Biochemist: The target is a plasmid stabilization system protein from Methanobacteriaceae.

Its sequence is: MINMELEFKHSALKQLKSYKKKNPIAYKIIREQLGEVVKNPEDIRYKKVKRYPKYKRARKGNYRICFKVVDNCIYIGRIENRSKAYN

The starting nanobody is: DVQLVESGGGLVQAGGSLRLSCAASGFKFSGRTMYWGRQAPGKGREWVSGINHSGDDIAYASSVKGRFTISRDNAKNTLYLQMNNLKPEDTALYYCARRSIGDLSDIDEWYWGQGTQVTVSS

Structural biologist: Every structure and binding effect we discuss is a computational prediction, not a measurement.

Biochemist: Numbering sequentially along each chain, the first round makes Ser30→Tyr, Gly31→Arg and Ile107→Val in the binder. In CDR1, Ser30 and the Gly31 backbone hydrogen-bond to target Asp71; in CDR3, Ile107 rests against target Leu13 and Leu16. If these were the only differences, would binding remain the same?

Structural biologist: No, it is predicted to decrease, so the start remains the working design. No reliable bound arrangement emerges, and the loss cannot be assigned to any one mutation.

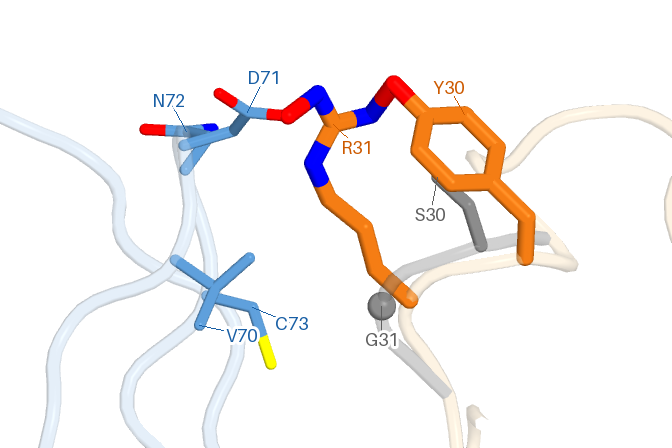
Gly31→Arg and Ser30→Tyr near target Val70, Asp71 and Cys73, with old side chains gray, new ones orange and target residues blue. Dashes in these pictures mark polar contacts in a single prediction; some don't hold up in repeat predictions, and the text doesn't count them.

Biochemist: Next come Gly31→His, His53→Trp and Ala59→Asn. Gly31 bonds to target Asp71, while in CDR2, His53 lies against target Val70 and Tyr75, and Ala59 against target His10. Do these mutations weaken binding?

Structural biologist: Yes, in the prediction they do, and they are dropped. The binder cannot be placed with confidence. All three add bulk, so crowding is possible, but their effects are not separable.

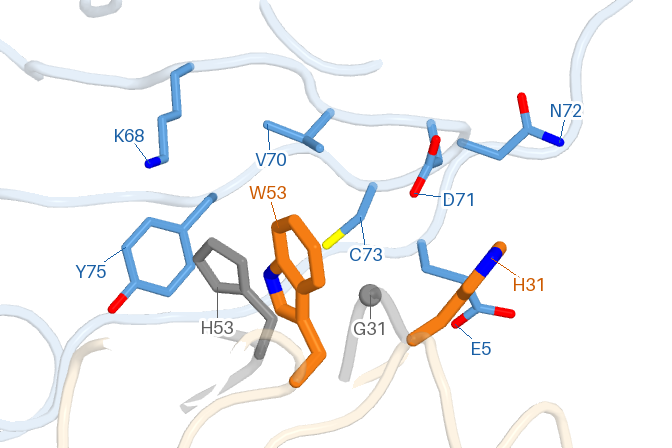
Gly31→His and His53→Trp near target Val70, Asp71 and Tyr75.

Biochemist: What would you expect Gly31→Pro alone to do to binding, given the glycine's backbone bond to target Asp71?

Structural biologist: Probably strengthen it greatly, and this becomes the working design. Pro31 nestles against target Val70, Asp71 and Cys73. Binder Ser30 loses its bond to that aspartate, but binder Lys28 forms a salt bridge with it, and binder Trp47 meets target His10. Proline's compact ring likely supplies nonpolar contact while stiffening the loop.

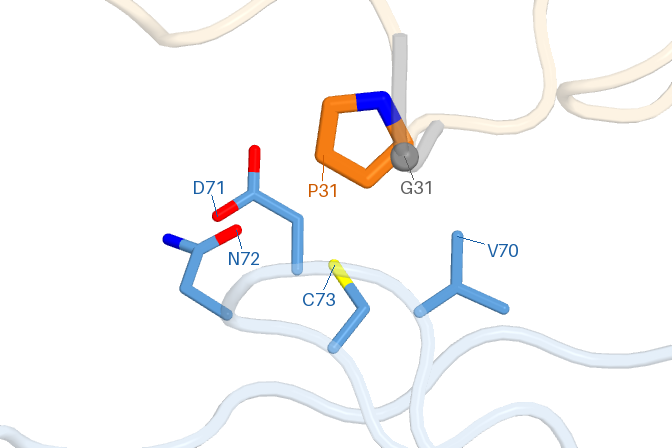
Gly31→Pro beside target Val70, Asp71, Asn72 and Cys73.

Biochemist: Leu104 in CDR3 contacts target Leu6, Arg31 and Leu34, and its backbone hydrogen-bonds to target Tyr27. If we make Leu104→Tyr, do we lose affinity?

Structural biologist: No, predicted affinity is roughly kept, and the working design stays as it is. Tyr104 leans on target Gly35 instead, while binder Asp108 switches its salt bridge from target Lys17 to Lys20. The new contacts may compensate for the old.

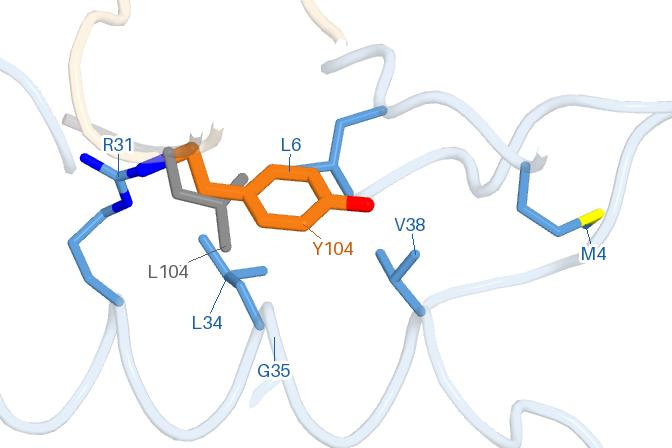
Leu104→Tyr among target Leu6, Arg31, Leu34 and Gly35.

Biochemist: Binder Tyr35 grazes target Leu13, and His53 contacts target Val70 and Tyr75. Binder Asp57 touches target Lys9 and bonds to the backbone of target His10. If Tyr35→Lys, His53→Met and Asp57→Trp were the only differences from the working design, would binding remain the same?

Structural biologist: No, it is predicted to decrease sharply, with no dependable picture of the complex. Losing the aspartate's hydrogen bond could contribute, but so could either other mutation. None is kept.

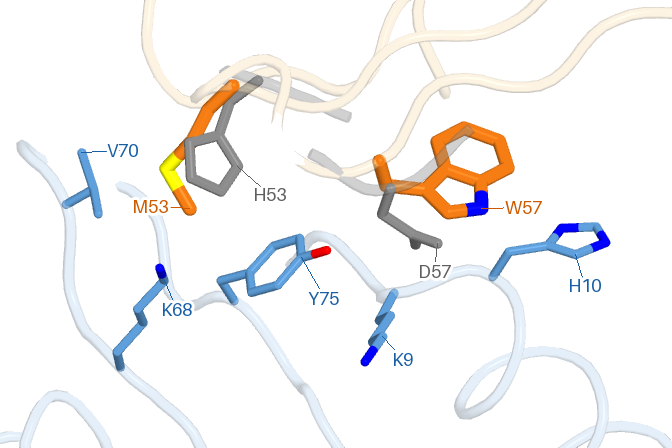
His53→Met and Asp57→Trp near target Lys9, His10, Val70 and Tyr75.

Biochemist: Does Leu104→Gly, which removes the side chain lying against target Leu6, Arg31 and Leu34, weaken binding?

Structural biologist: No, modelled binding looks essentially unaffected, though we retain leucine. Gly104 only brushes target Arg31, and binder Asp108 again trades target Lys17 for Lys20. With both tyrosine and glycine tolerated, this side chain seems to contribute less than its contacts suggest.

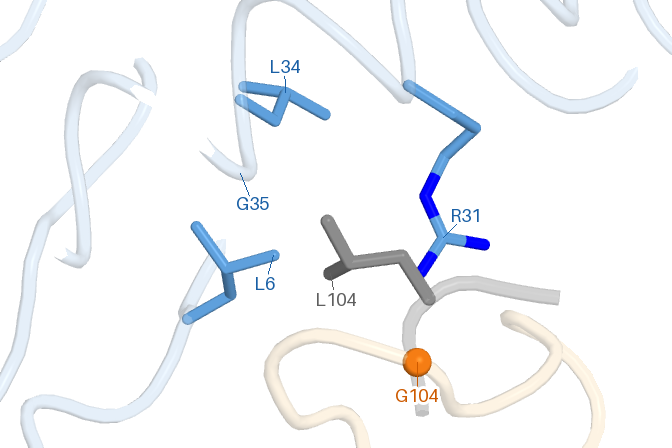
Leu104→Gly beside target Leu6, Arg31 and Leu34.

Biochemist: Arg99 in CDR3 touches target Leu13 but sits near another positive charge, target Lys17. What would you expect from Arg99→Trp?

Structural biologist: Probably much weaker binding, so arginine stays. Trp99 contacts target Leu6 and Phe8, binder Ser30 regains its bond to target Asp71, and binder Thr33 adds contacts with target Glu7 and the Phe8 backbone. Those gains do not explain the loss; removing an apparent charge conflict need not help.

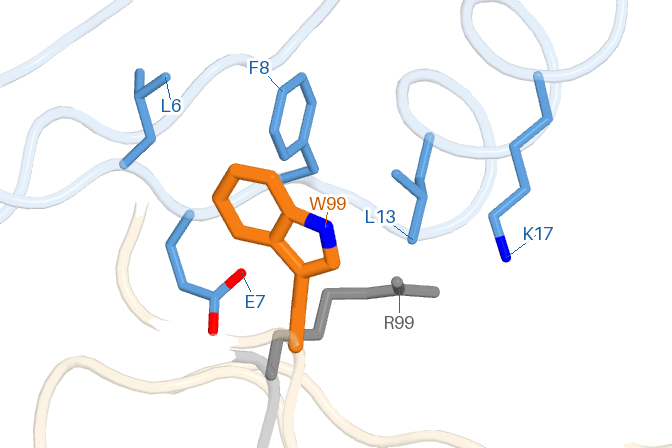
Arg99→Trp near target Leu6, Phe8, Leu13 and Lys17.

Biochemist: Thr33 in CDR1 hydrogen-bonds to Glu7 on a target strand. If we make Thr33→Arg, do we lose affinity?

Structural biologist: Yes, computed affinity falls steeply, and threonine is retained. No convincing complex is predicted. Arginine could pair with glutamate in principle, but it may be too long for a place where threonine already reaches its partner.

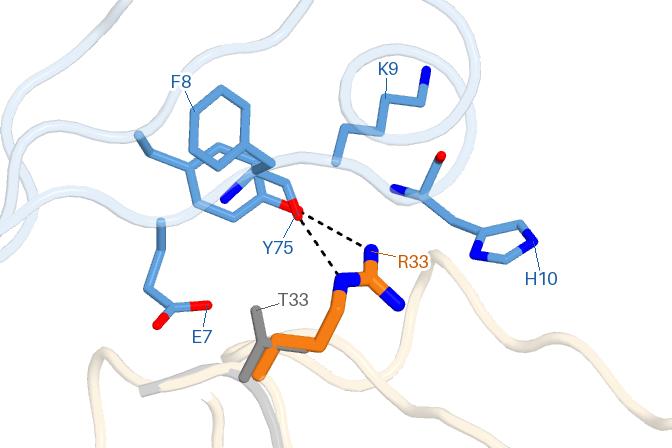
Thr33→Arg near target Glu7, Phe8 and Tyr75.

Biochemist: Binder Lys28 pairs with target Asp71, Gly55 in CDR2 has no lasting contact, and binder Arg99 touches target Leu13. With Lys28→Thr, Gly55→Ser and Arg99→Gly as the only differences, would binding remain the same?

Structural biologist: No, a large decrease is predicted, so we discard them. The binder's placement becomes uncertain. Losing the salt bridge or the arginine might be responsible, but this round isolates neither.

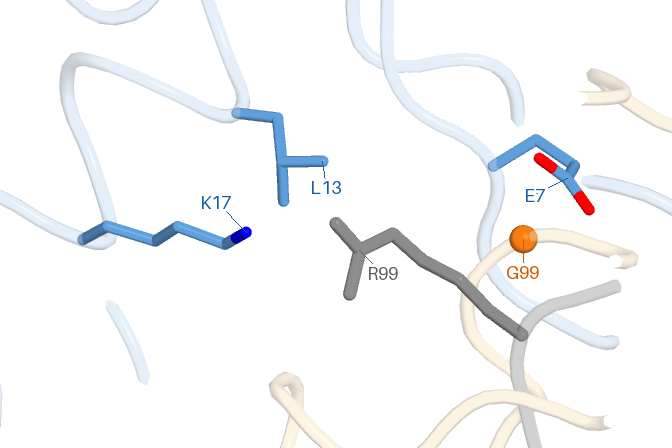
Arg99→Gly near target Glu7, Leu13 and Lys17.

Biochemist: Arg32 in CDR1 forms salt bridges with target Glu5 and Glu7 and touches target Cys73. Does Arg32→His weaken binding?

Structural biologist: No, it strengthens predicted binding and joins the working design. His32 lies against all three residues and hydrogen-bonds to Glu7. Binder Thr33 loses its bond to that glutamate, while binder Asp57 gains a salt bridge with target Lys9. A compact polar ring may fit these strands better than a flexible arginine, whose salt bridges must compete with water.

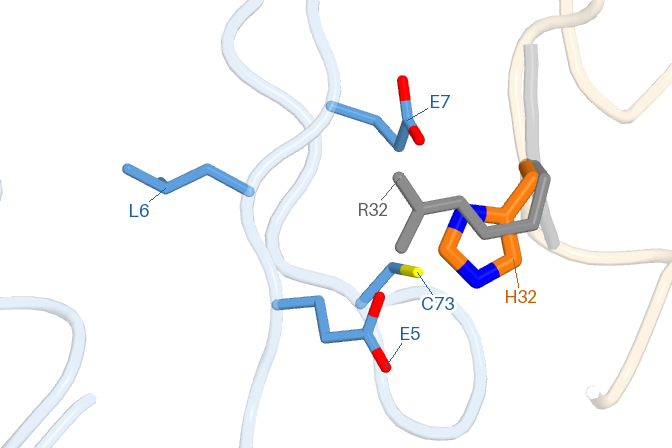
Arg32→His beside target Glu5, Glu7 and Cys73.

Biochemist: With that histidine against target Glu5, Glu7 and Cys73, what would you expect His32→Pro to do?

Structural biologist: Probably weaken binding severely, so histidine remains. There is no trustworthy structure to inspect, but proline cannot supply the side-chain hydrogen bond, and directly after binder Pro31 it may distort the loop.

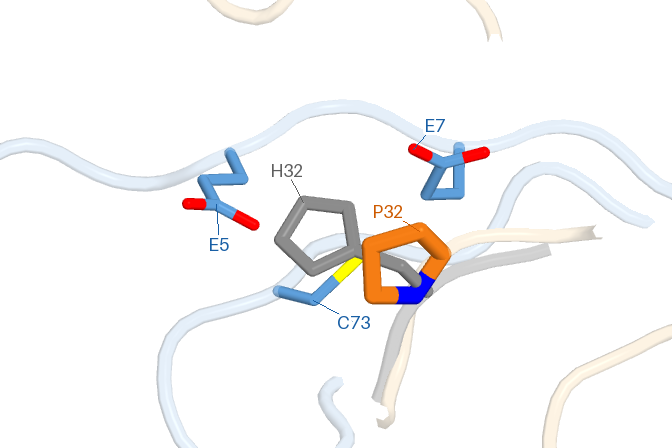
His32→Pro beside target Glu5, Glu7 and Cys73.

Biochemist: Binder Pro31 sits against target Val70, Asp71 and Cys73. If we reverse it with Pro31→Gly, do we lose affinity?

Structural biologist: Yes, predicted affinity falls, and proline stays. Glycine merely skims those residues and target Glu7. Binder Ser30 and Thr33 recover their hydrogen bonds, but binder Lys28 and Asp57 lose their salt bridges. This supports the idea that the ring's packing and rigidity matter.

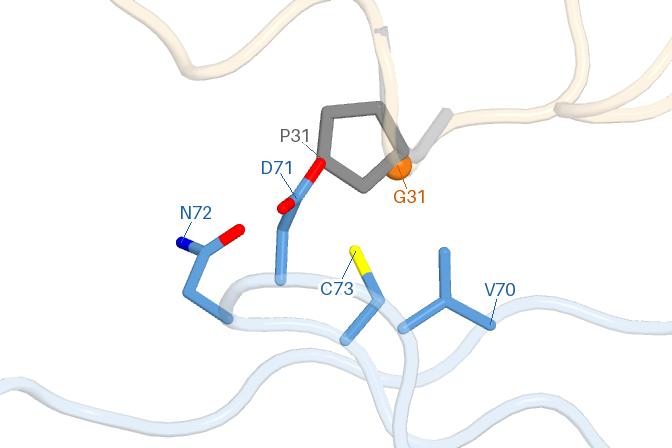
Pro31→Gly near target Val70, Asp71 and Cys73.

Biochemist: Asp108 in CDR3 makes a salt bridge with Lys17 on a target helix. If Asp108→Trp were the only difference, would binding remain the same?

Structural biologist: Yes, it is predicted to stay about the same, so we keep aspartate. Trp108 spreads over target Leu13, Leu16, Lys17, Lys20 and Tyr27, hydrogen-bonding to the tyrosine. However, binder Ile107 loses target Leu16, and binder Leu104 exchanges target Leu6 for Gly35. The lost salt bridge and altered neighbouring contacts may cancel the gain.

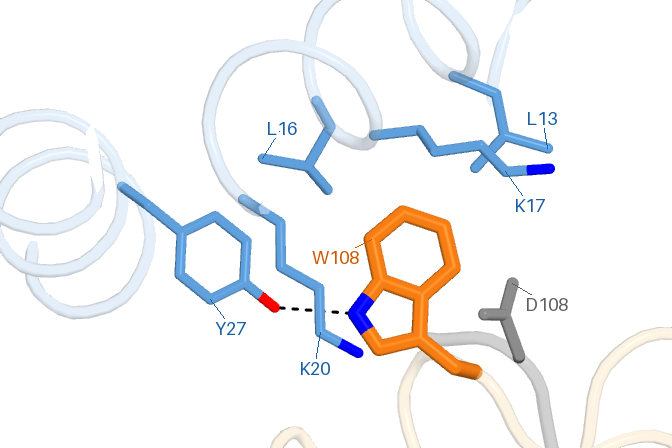
Asp108→Trp among target Leu13, Leu16, Lys17, Lys20 and Tyr27.

Biochemist: Trp110 in CDR3 makes no persistent contact with the target. Does Trp110→Asp weaken binding?

Structural biologist: Yes, greatly, according to the prediction, so it is not adopted. Asp110 has no stable target partner either, leaving the result unexplained by contacts. Perhaps tryptophan supports the shape of CDR3 from within the nanobody.

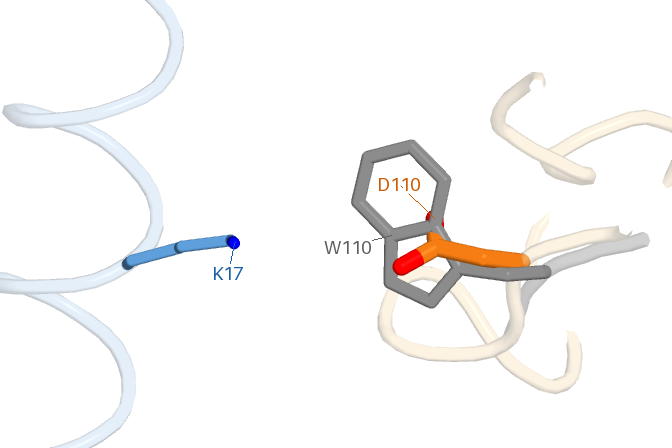
Trp110→Asp shown with target Lys17.

Biochemist: Asn52 in CDR2 rests against target Tyr75 and hydrogen-bonds to it. What effect, if any, would you expect from Asn52→Arg?

Structural biologist: Probably far weaker binding, and asparagine stays. The prediction settles on no clear binding arrangement. A short amide seems suited to this tyrosine, whereas arginine may overfill the space.

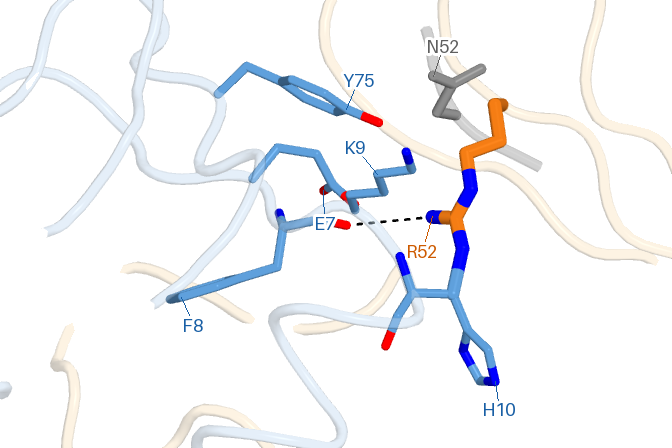
Asn52→Arg near target Glu7, Lys9 and Tyr75.

Biochemist: In the current working design, binder Arg99 lies against target Phe8. If we make Arg99→Pro, do we lose affinity?

Structural biologist: Yes, modelled affinity drops heavily, and we keep arginine. The new contacts cannot be read reliably. Proline may bend CDR3 unfavorably, but since tryptophan also fares badly, arginine's own shape or charge probably matters.

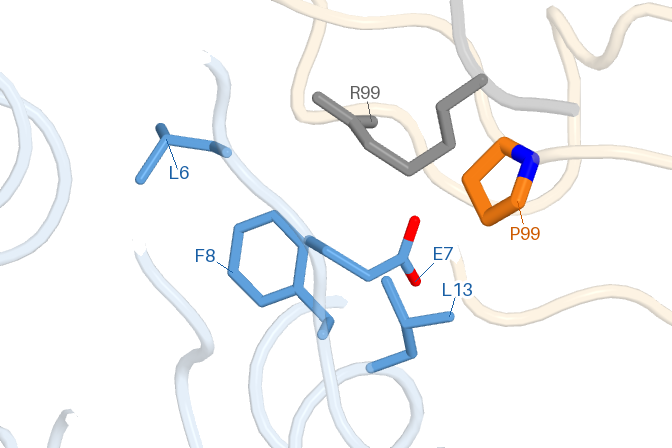
Arg99→Pro near target Leu6, Phe8 and Leu13.

Biochemist: Ser54 in CDR2 has no regular target partner. In CDR3, Ile101 now just grazes target Glu5, and Ile107 contacts target Leu16 and Lys17. With Ser54→Asp, Ile101→Phe and Ile107→Leu as the only differences, would binding remain the same?

Structural biologist: No, it is predicted to increase, and all three are carried forward. Asp54 lightly touches target Lys68, Phe101 covers target Leu6, Glu7, Phe8 and Leu13, and Leu107 reaches target Leu16, Lys17, Lys20 and Tyr27. Binder Asp103 gains a salt bridge and a backbone hydrogen bond with target Arg31, and binder Thr33 bonds to target Glu7 again. Binder Trp47 leaves target His10, and binder Asp57 loses its bridge to target Lys9. Fuller hydrophobic packing is a plausible reason, though no single mutation can take the credit.

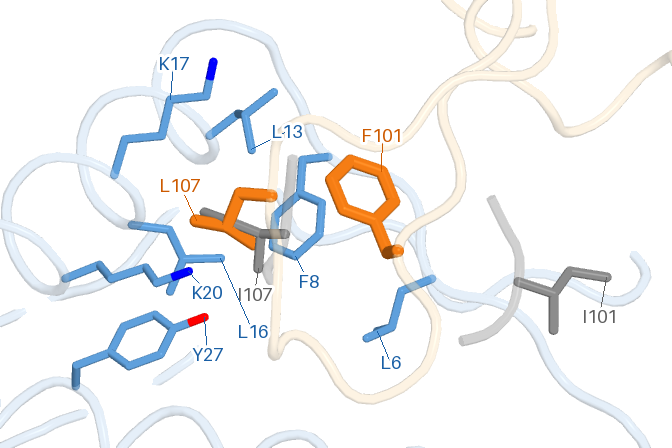
Ile107→Leu and Ile101→Phe among target Leu6, Phe8, Leu13, Leu16 and Tyr27.

Biochemist: Which variant ranks highest overall?

Structural biologist: The one carrying Gly31→Pro, Arg32→His, Ser54→Asp, Ile101→Phe and Ile107→Leu. Its predicted binding is far better than the start's, with moderate confidence in the modelled interface.

Its sequence is: DVQLVESGGGLVQAGGSLRLSCAASGFKFSPHTMYWGRQAPGKGREWVSGINHDGDDIAYASSVKGRFTISRDNAKNTLYLQMNNLKPEDTALYYCARRSFGDLSDLDEWYWGQGTQVTVSS

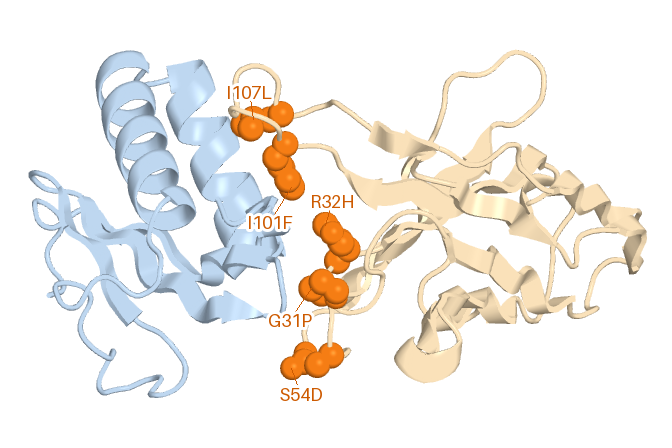
The whole final complex, with the target pale blue, the binder pale orange and side chains that differ from the start as orange spheres.

Biochemist: So what does this target want from a binder?

Structural biologist: In CDR1, the predictions favor compact rings: proline at 31 against target Val70, Asp71 and Cys73, and histidine at 32 against target Glu5 and Glu7. They also favor short hydrogen-bonding side chains, with binder Thr33 meeting target Glu7 and binder Asn52 meeting target Tyr75.

In CDR3, they favor keeping Arg99 and Trp110, although contacts alone would not reveal their importance. An aromatic residue at 101 against the target's Leu6 to Phe8 strand and leucine at 107 against its helices are favored as a set with binder Asp54. Binder Lys28, His53 and Asp57 make plausible supporting contacts, but change only in groups. Binder positions 104 and 108 tolerate quite different side chains without a predicted gain.

The predictions argue against arginine at binder positions 33 and 52, proline at 32 and 99, tryptophan at 99, aspartate at 110 and glycine at 31. Overall, they favor close fit over simply adding bulk or opposite charge.